# Designing a minibinder against the APCDD1 domain-containing protein of Bdellovibrio

Target sequence: MMHLFLLLTQLVWAAPQAALYERPCYMDEGDALTTHLQVSENQWILTHLAYEEDACKQAYLAFEIQYTTATAGTDVDLTVSESSYTPLTEEVAEALNMVKYCDYTDWKRGEKKVVSGYLCDEYKAPNVGDKTYSIFKTEQKDGGELLYIGAASAQGSGKSPSQRHKKYEPLPFFKQ

Starting binder sequence: SSKYSKEEQRQILADTIRRLEEEGFDPSKGFSEGYFSLYNDDDDDDAAGPIAAFRKIWRRLRR

The predicted pose of the binder on its target:
């Protein structure tokens, strides 16, 4: 009886709780990053912070995507509402201006600029209305909560409901 | 509320990355895209994520 109740309660979680989730400092392609996912009722805000060194003490650039979300069970439908860069040092702001990054010439340290749908050099920033059909799961481990979010694969690109993500990104977020 | 300290979280993440690299995972493609995808977009196999795209420019300008 008791073990059956515990299994049933674990199966009933439909959406991640409203919370901040984080990937702490990690290396990716030679970049030192932290990644933040702010979850609220119908919105996810995903932020990458990039750091000048591998201890994540000196941030130089932020990139953010805001999504409107709709959840059903472990499914989540994400719709981009905004994407943006924020330079975090004067030197980076000056570099962005020098190359007219994302067609802006007035970058300033600490000031976010919306880049939704812009071609930023070779990177096409997510645009308002872009949809991703994804998945998520939570795991309880040692009294803490881990969140995994979906990843594209050959079995599911996420570009339509029939192509919903089938795999998870391997790196967890830790609930804060 | 997390029961892991920040240092424990970093260690768990580092151990996860190390295990994935031993299994053949290529971090140069998975994590830099950061937008609900482990794989590169099939339309552009060399596409960089938002941080890597700037880093390529940044490294050239700092020479």
């Amino acid at each position: 009886m008791m073990h059956l109740f515990l299994l049933l309660t674990q199966l009933v979680w439909a959406a991640p709780q409203a919370a901040l989730y984080e990937r702490p400092c990690y290396m990716d392609e030679g970049d030192a990053l932290t990644t933040h996912l702010q979850v609220s009722e119908n919105q996810w805000i995903l932020t990458h912070l990039a750091y000048e060194e591998d201890a994540c003490k000196q941030a130089y650039l932020a990139f953010e995507i805001q999504y409107t979300t709709a959840t059903a069970g472990t499914d989540v439908d994400l719709t981009v509402s905004e994407s943006s860069y924020t330079p975090l040092t004067e030197e980076v702001a000056e570099a962005l201006n020098m190359v007219k990054y994302c067609d802006y010439t007035d970058w300033k340290r600490g000031e976010k600029k919306v880049v939704s749908g812009y071609l930023c050099d070779e990177y096409k920033a997510p645009n308002v209305g872009d949809k991703t059909y994804s998945i998520f799961k939570t795991e309880q481990k040692d009294g803490g909560e881990l969140l995994y979010i979906g990843a594209a694969s050959a079995q599911g690109s996420g570009k339509s409901p029939s192509q919903r993500h089938k795999k998870y990104e391997p790196l967890p977020f830790f609930k804060q | 509320s997390s029961k892991y300290s920040k240092e424990e979280q970093r260690q768990i993440l580092a151990d996860t990355i190390r295990r994935l690299e031993e299994e053949g995972f290529d971090p140069s493609k998975g994590f830099s895209e950061g937008y609900f995808s482990l794989y590169n977009d099939d339309d552009d196999d060399d596409a960089a994520g938002p941080i890597a795209a700037f880093r390529k420019i940044w490294r050239r300008l700092r020479r």

All structures and binding outcomes here were predicted by computation, and none were measured.

## Mutant 1: A52S/K56R/L61I

In terms of binding, A52S/K56R/L61I presumably left the binder on par with the starting design, which remained the running best. Binder Ile61 covered target Ala95, Met98 and Val99 as leucine had, and Ser52, like alanine, only grazed the target. Binder Arg56 added a salt bridge to target Glu122, with no evident benefit.

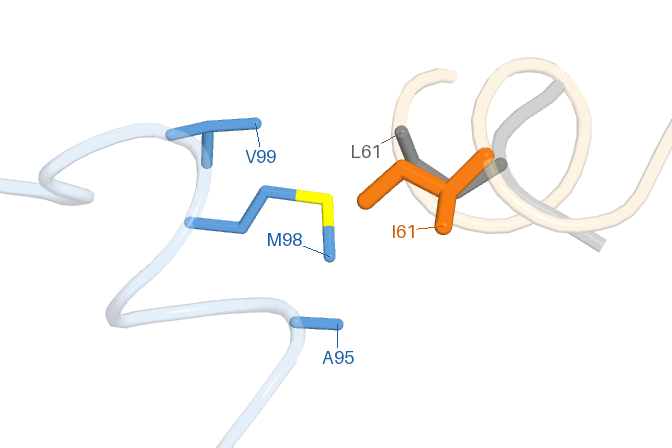
L61I is shown with the old side chain gray, the new one orange, and target Ala95, Met98 and Val99 blue. In every panel, a dashed line is a polar contact in that particular model; a bond that most other predictions lack is treated as absent in the text.

## Mutant 2: K6T/F31K

Introducing K6T/F31K kept the predicted affinity unchanged. Binder position 6 gave up a salt bridge to target Glu22 and a hydrogen bond to Gln176, while position 31 left target Tyr26, Asp28 and Leu171. Either these contacts mattered little, or broader packing by binder Leu13 compensated.

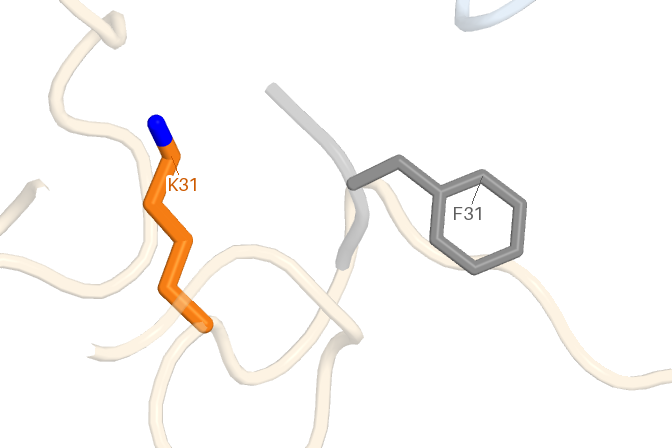
F31K is shown with the old binder overlaid on the new pose and no target residue near enough to draw.

## Mutant 3: K29R/I51N

Versus the running best, K29R/I51N was probably an equally good binder. Binder Ile51 had nestled among target Asp31, Leu33, His48, Ala50 and Leu61, whereas the polar asparagine only brushed this pocket. Binder position 29 stayed peripheral. The contacts did not explain why the lost packing cost nothing.

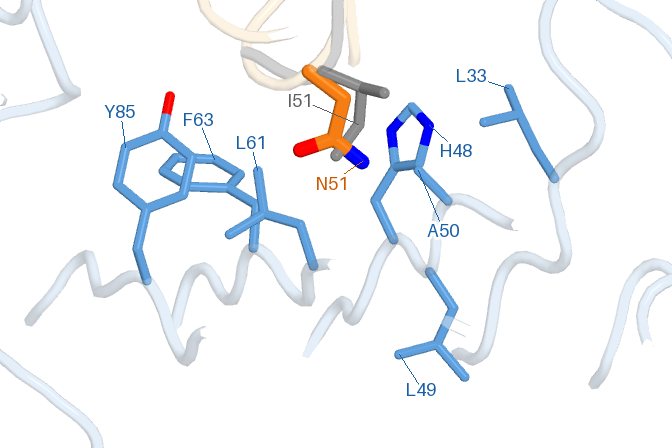
I51N is shown among target Leu33, His48, Ala50, Leu61 and Phe63.

## Mutant 4: Q9W/I51Y

On this prediction, Q9W/I51Y made binding weaker. Binder Trp9 packed more broadly than glutamine but lost the hydrogen bond to target Gln176, as did binder Lys6. Binder Tyr51 hydrogen-bonded to the target backbone at His48, Leu61 and Phe63, yet left Asp31 and Leu33. The lost bonds or an oversized ring in the pocket could have been responsible.

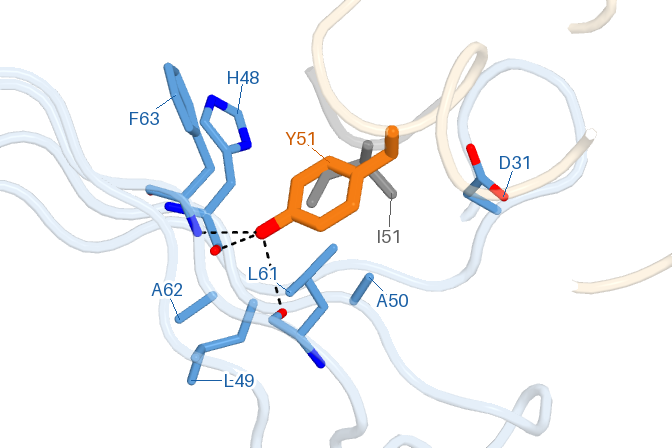
I51Y is shown with target Asp31, His48, Ala50, Leu61 and Phe63.

## Mutant 5: F36M/R55H

With F36M/R55H, the binder was predicted to hold the target just as firmly. Binder Met36 lost the ring's packing against target Leu78 and Ile149. Binder His55 hydrogen-bonded to target Asp31 in place of arginine's salt bridges to Glu29 and Asp31, suggesting that a full positive charge was unnecessary there.

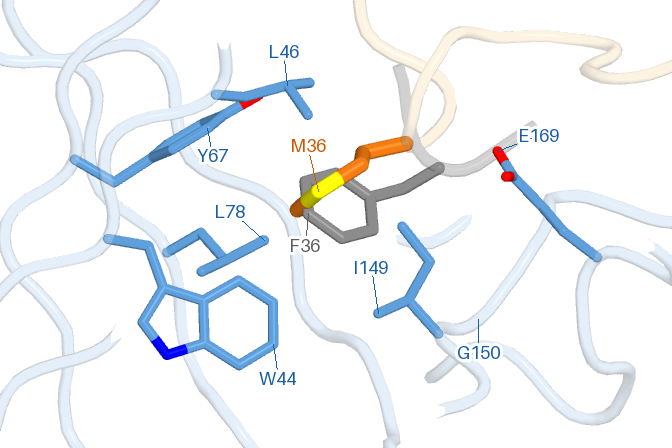
F36M is shown near target Leu46, Leu78, Ile149 and Glu169.

## Mutant 6: F31L/Y35F

According to the structural model, F31L/Y35F left binding unaffected. The smaller binder Leu31 retained target Leu171 but no longer reached Tyr26 or Asp28. Without its hydroxyl, the ring at binder position 35 came away from target His48 and Ile65. Neither original side chain seemed essential, though a new salt bridge from binder Lys56 to target Glu122 may have offset the losses.

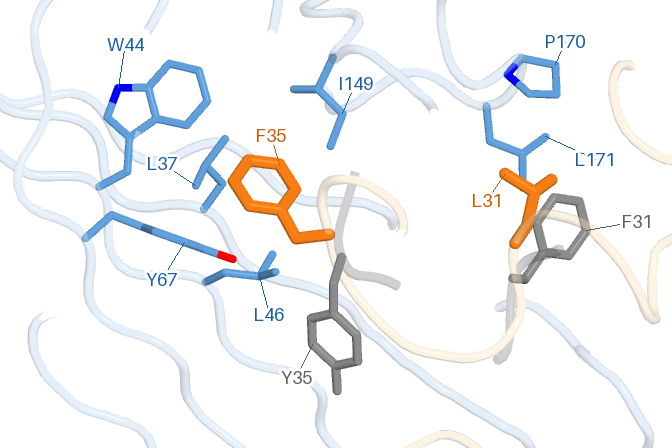
F31L/Y35F is shown with target Leu46, Tyr67, Ile149 and Leu171.

## Mutant 7: E33K/R55S

E33K/R55S presumably made the binder superior to the running best, and both replacements were carried forward. Binder Glu33 had made no lasting contact, whereas lysine formed a salt bridge with target Glu29. Binder Ser55 dropped arginine's salt bridges but hydrogen-bonded to target Asp31, so each acid still had a partner. That arrangement may have helped, as may a new hydrogen bond from binder Trp58 to target Glu52.

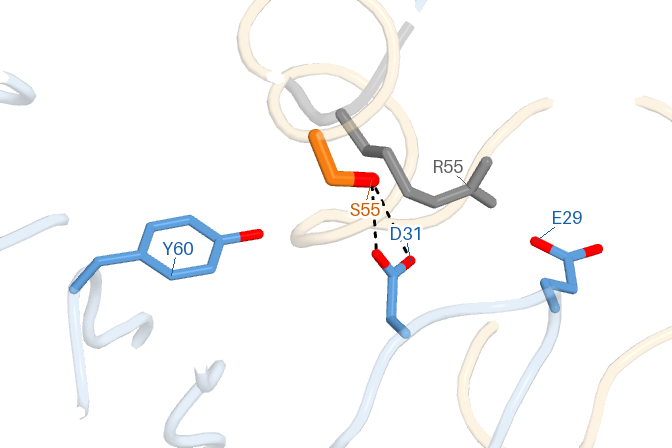
R55S is shown beside target Glu29, Asp31 and Tyr60.

## Mutant 8: Q9I/R62E

Introducing Q9I/R62E lowered the computed affinity. Binder Arg62 had formed a salt bridge with target Glu52, and glutamate put a like charge there, probably causing repulsion. Binder Ile9 still packed against target Pro24 and Phe174 but could not hydrogen-bond to Gln176, and binder Lys6 lost its polar contacts too. Either end of the binder could have contributed.

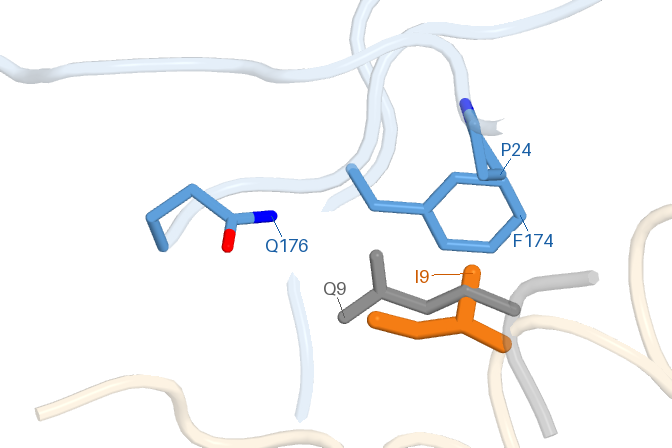
Q9I is shown with target Pro24, Phe174 and Gln176.

## Mutant 9: Y4L/A48P

Y4L/A48P was probably a stronger binder than the running best, and took its place. Binder Leu4 lost tyrosine's hydrogen bond to the backbone of target Lys141 but stayed against Asp142, Gly144 and Phe174. Binder Pro48 rested on target Glu122, which alanine had only skimmed, and may have stiffened its loop. Binder Ile12 and Ile17 also gained packing, so the credit could not be assigned.

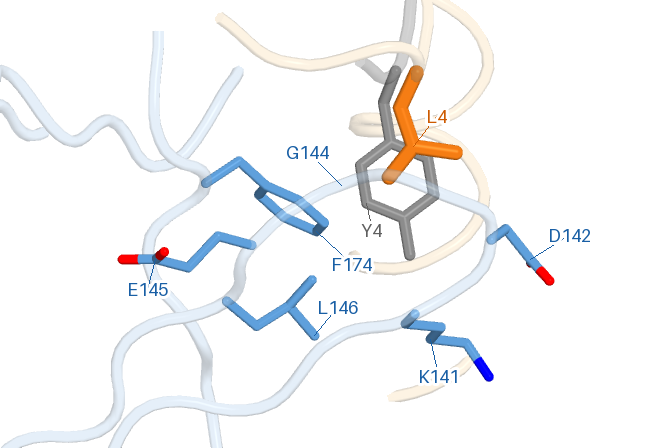
Y4L is shown with target Lys141, Asp142, Gly144 and Phe174.

## Mutant 10: P50W/I51F

P50W/I51F was predicted to weaken binding. Binder Trp50 kept proline's contacts and extended to target Lys124, Ala125 and Pro126. Binder Phe51 reached target Leu49, Ala62 and Phe63 but left Asp31 and His48. The added bulk may have displaced the binder's loop, whose Pro48 shifted from target Glu122 to Tyr123.

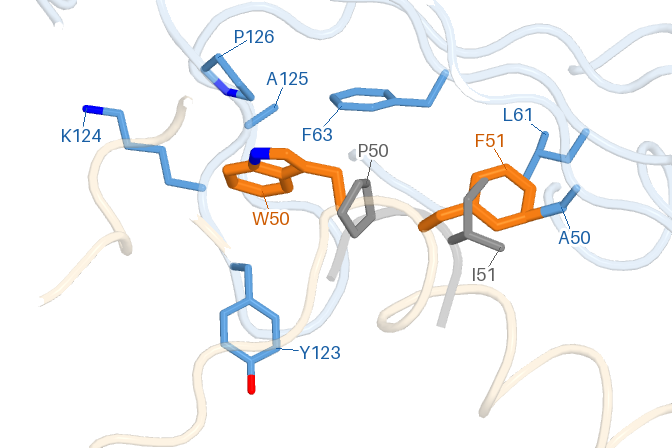
P50W/I51F is shown among target Ala50, Leu61, Phe63, Tyr123 and Pro126.

## Mutant 11: Q9S/L13F/F54L

With Q9S/L13F/F54L, the modelled binder held the target less firmly. The short binder Ser9 lost the hydrogen bond to target Gln176. Binder Phe13 added packing against target Pro172 and Phe174, but nearby binder Ile17 lost Tyr26 and Leu171 on the target, perhaps levered away by the ring. Binder Leu54 exchanged target Val92 for Tyr85 and may have filled its hydrophobic site less well.

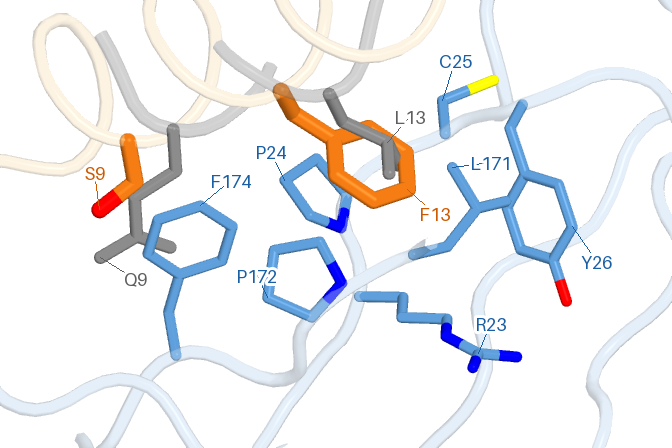
Q9S/L13F is shown with target Pro24, Tyr26, Leu171, Pro172 and Phe174.

## Mutant 12: K6L/F31Y

In the structural model, K6L/F31Y did not alter binding. Binder Leu6 lost lysine's links to target Glu22 and Gln176, again suggesting that they were dispensable. Binder Tyr31 no longer packed against target Asp28, but kept its backbone hydrogen bond to that residue and its contact with Leu171.

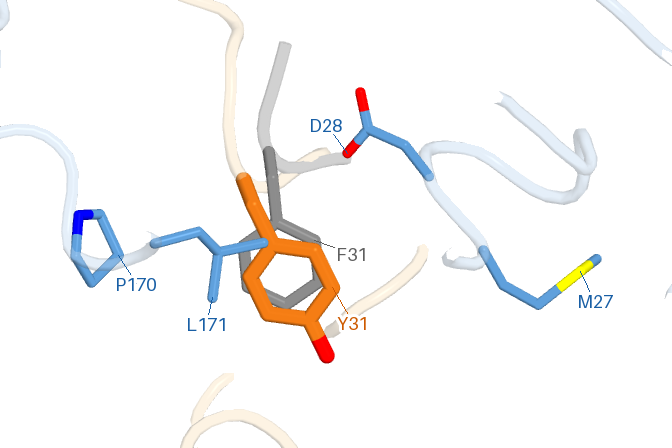
F31Y is shown beside target Met27, Asp28, Pro170 and Leu171.

## Mutant 13: T16I/Y35L/F36Y

For binding the target, T16I/Y35L/F36Y was presumably superior, and it became the running best. Binder Ile16 packed against target Pro172, where threonine had made only glancing contacts nearby. Binder Leu35 settled on target Leu46 and Ile149, whereas tyrosine had by then lacked a stable partner. Binder position 36 remained marginal, so the two new aliphatic contacts offered the likeliest explanation, although neither was tested alone.

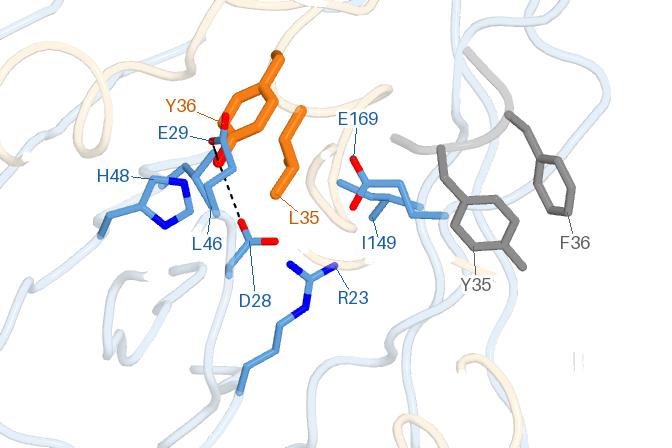
Y35L/F36Y is shown near target Leu46, His48 and Ile149, with the old binder overlaid on the new pose.

## Mutant 14: F31M/L38M

Introducing F31M/L38M preserved the expected affinity. Binder Met31 kept the backbone hydrogen bond to target Asp28, which needs no particular side chain, and touched Glu169 as well as Leu171. Binder Met38 lost leucine's packing against target Thr132 without apparent penalty.

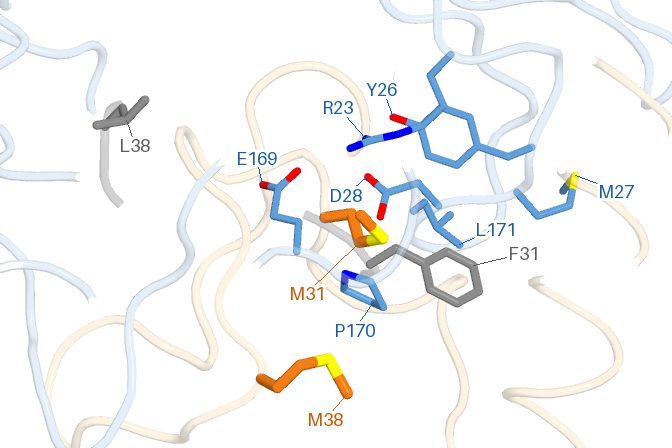
F31M/L38M is shown with target Tyr26, Asp28, Glu169 and Leu171.

## Mutant 15: Q9L/F31W/L35V

Versus the running best, Q9L/F31W/L35V was probably the weaker binder. Binder Leu9 lacked the amide that had bonded to target Gln176, and the shorter binder Val35 no longer reached target Leu46 or Ile149. Binder Trp31 spread onto target Tyr26, Asp28 and Pro170, but any benefit was apparently outweighed.

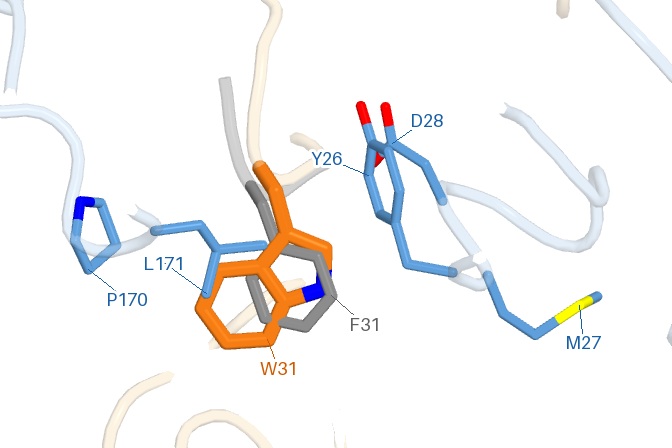
F31W is shown against target Tyr26, Asp28, Pro170 and Leu171.

## Mutant 16: I12M/Y36A/S37G

On this prediction, I12M/Y36A/S37G made binding no different. Binder Met12 matched isoleucine's contacts with target Lys141 and Phe174, and binder Gly37, like serine, hardly engaged. Binder Ala36 packed against target His48, which tyrosine had only brushed, suggesting that this position needed no ring.

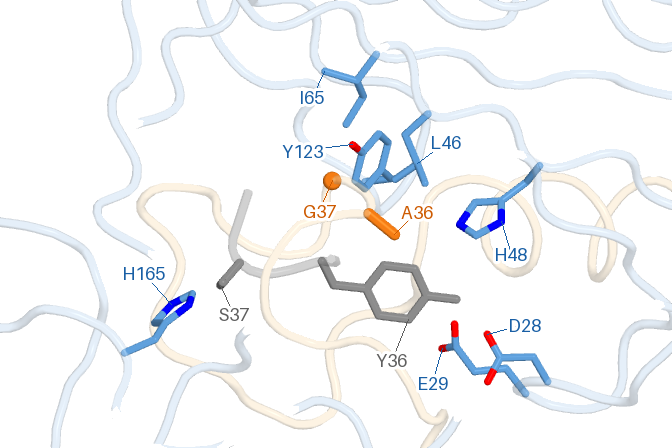
Y36A/S37G is shown near target Leu46, His48, Ile65 and Tyr123.

## Mutant 17: Y39F/R62K

With Y39F/R62K, the binder was expected to hold the target just as firmly. Binder Lys62 preserved the salt bridge to target Glu52, consistent with charge mattering more than shape there. Binder Phe39 lost tyrosine's packing against target Ile65, Tyr123 and Pro126, and the contacts left it unclear why this was tolerated.

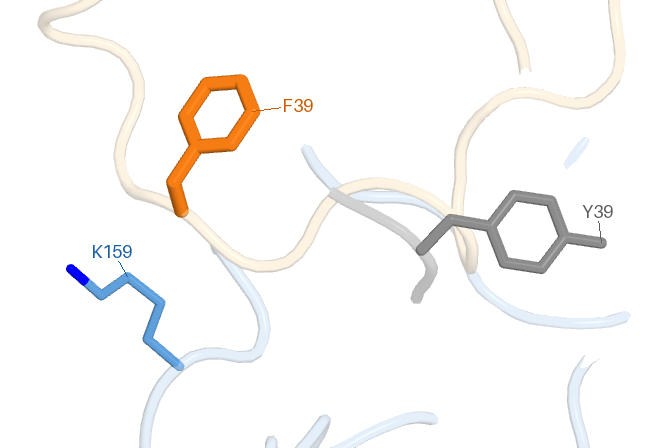
Y39F is shown near target Lys159, with the old binder overlaid on the new pose.

## Mutant 18: I16W/I57V/L61F

According to the structural model, I16W/I57V/L61F decreased binding. Binder Trp16 kept target Pro172 and added Tyr148 and a hydrogen bond to the Pro170 backbone, while binder Phe61 extended from target Ala95 to Met98 and Val99. Binder Val57, however, traded target Tyr101 and Asp121 for Val99, and binder Ile12 lost target Lys141. Those losses, or strain from the larger rings, may have dominated.

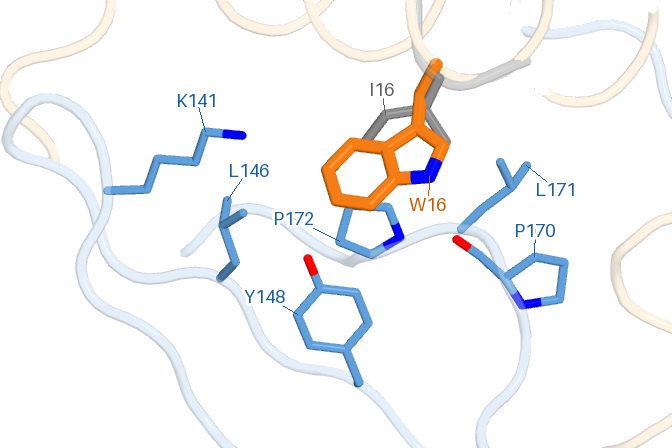
I16W is shown with target Lys141, Tyr148, Pro170 and Pro172.

## Mutant 19: F31Y/N40V/W58Y

F31Y/N40V/W58Y presumably left the binder on par with the running best, which was retained. Binder Tyr58 reproduced tryptophan's hydrogen bond to target Glu52 and its packing against Tyr60, Glu91, Val92 and Ala95, so either ring with a donor seemed to serve. Binder Tyr31 kept phenylalanine's contacts, and position 40 stayed at the fringe.

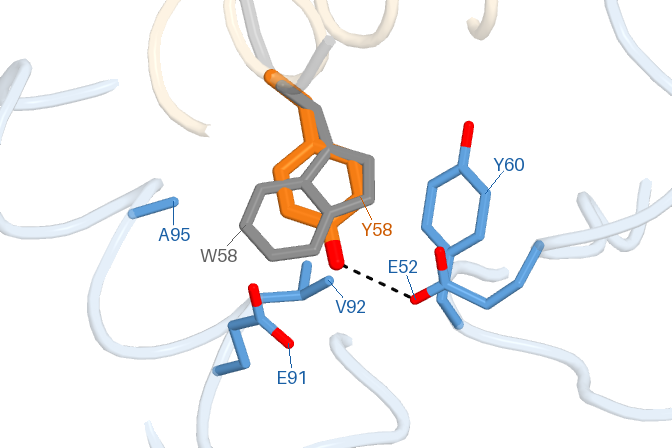
W58Y is shown among target Glu52, Tyr60, Glu91, Val92 and Ala95.

## The final design

Mutant 13 was the overall best. It carried Y4L/T16I/E33K/Y35L/F36Y/A48P/R55S and was predicted to bind far better than the starting design.

Final sequence: SSKLSKEEQRQILADIIRRLEEEGFDPSKGFSKGLYSLYNDDDDDDAPGPIAAFSKIWRRLRR

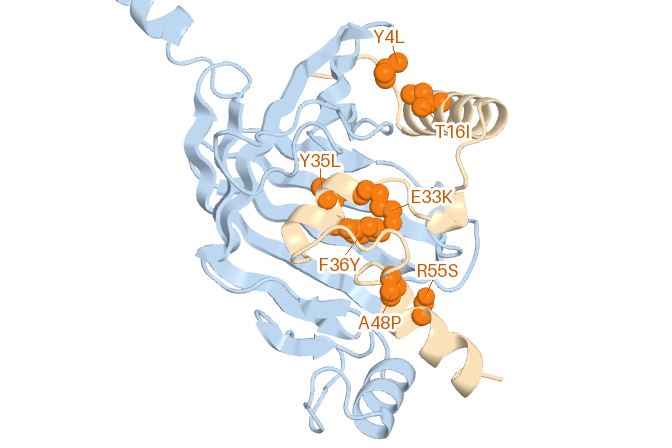
The final complex is shown with the target pale blue, the binder pale orange, and side chains changed from the start as orange spheres.

## What this target wants from a binder

Replacements always came in groups, so these preferences remained inferences. Near the binder's N-terminus, the predictions favored aliphatic Leu4, Leu13 and Ile16 along the target surface formed by Leu171, Pro172 and Phe174. They also favored binder Gln9: every mutant that replaced it lost the hydrogen bond to target Gln176 and fared worse.

In the binder's middle, they favored a leucine at 35 reaching target Leu46 and Ile149, a lysine at 33 near target Glu29, and a proline at 48. Binder Pro50, Ile51, Phe54 and Ile57 then supplied packing across target Leu61, Phe63 and Tyr101. The target's acids were best met by a small polar binder residue at 55 for Asp31, and by an aromatic donor at 58 and a positive charge at 62 for Glu52.

Binder positions 6, 31 and 36 tolerated varied side chains. The predictions argued against an acid at binder position 62, aromatic rings at 51 and, less certainly, rings at 13, 16, 50 or 61 and smaller side chains at 35, 54 or 57. Large rings often touched more of the target while predicted binding fell, suggesting that fit mattered more than bulk.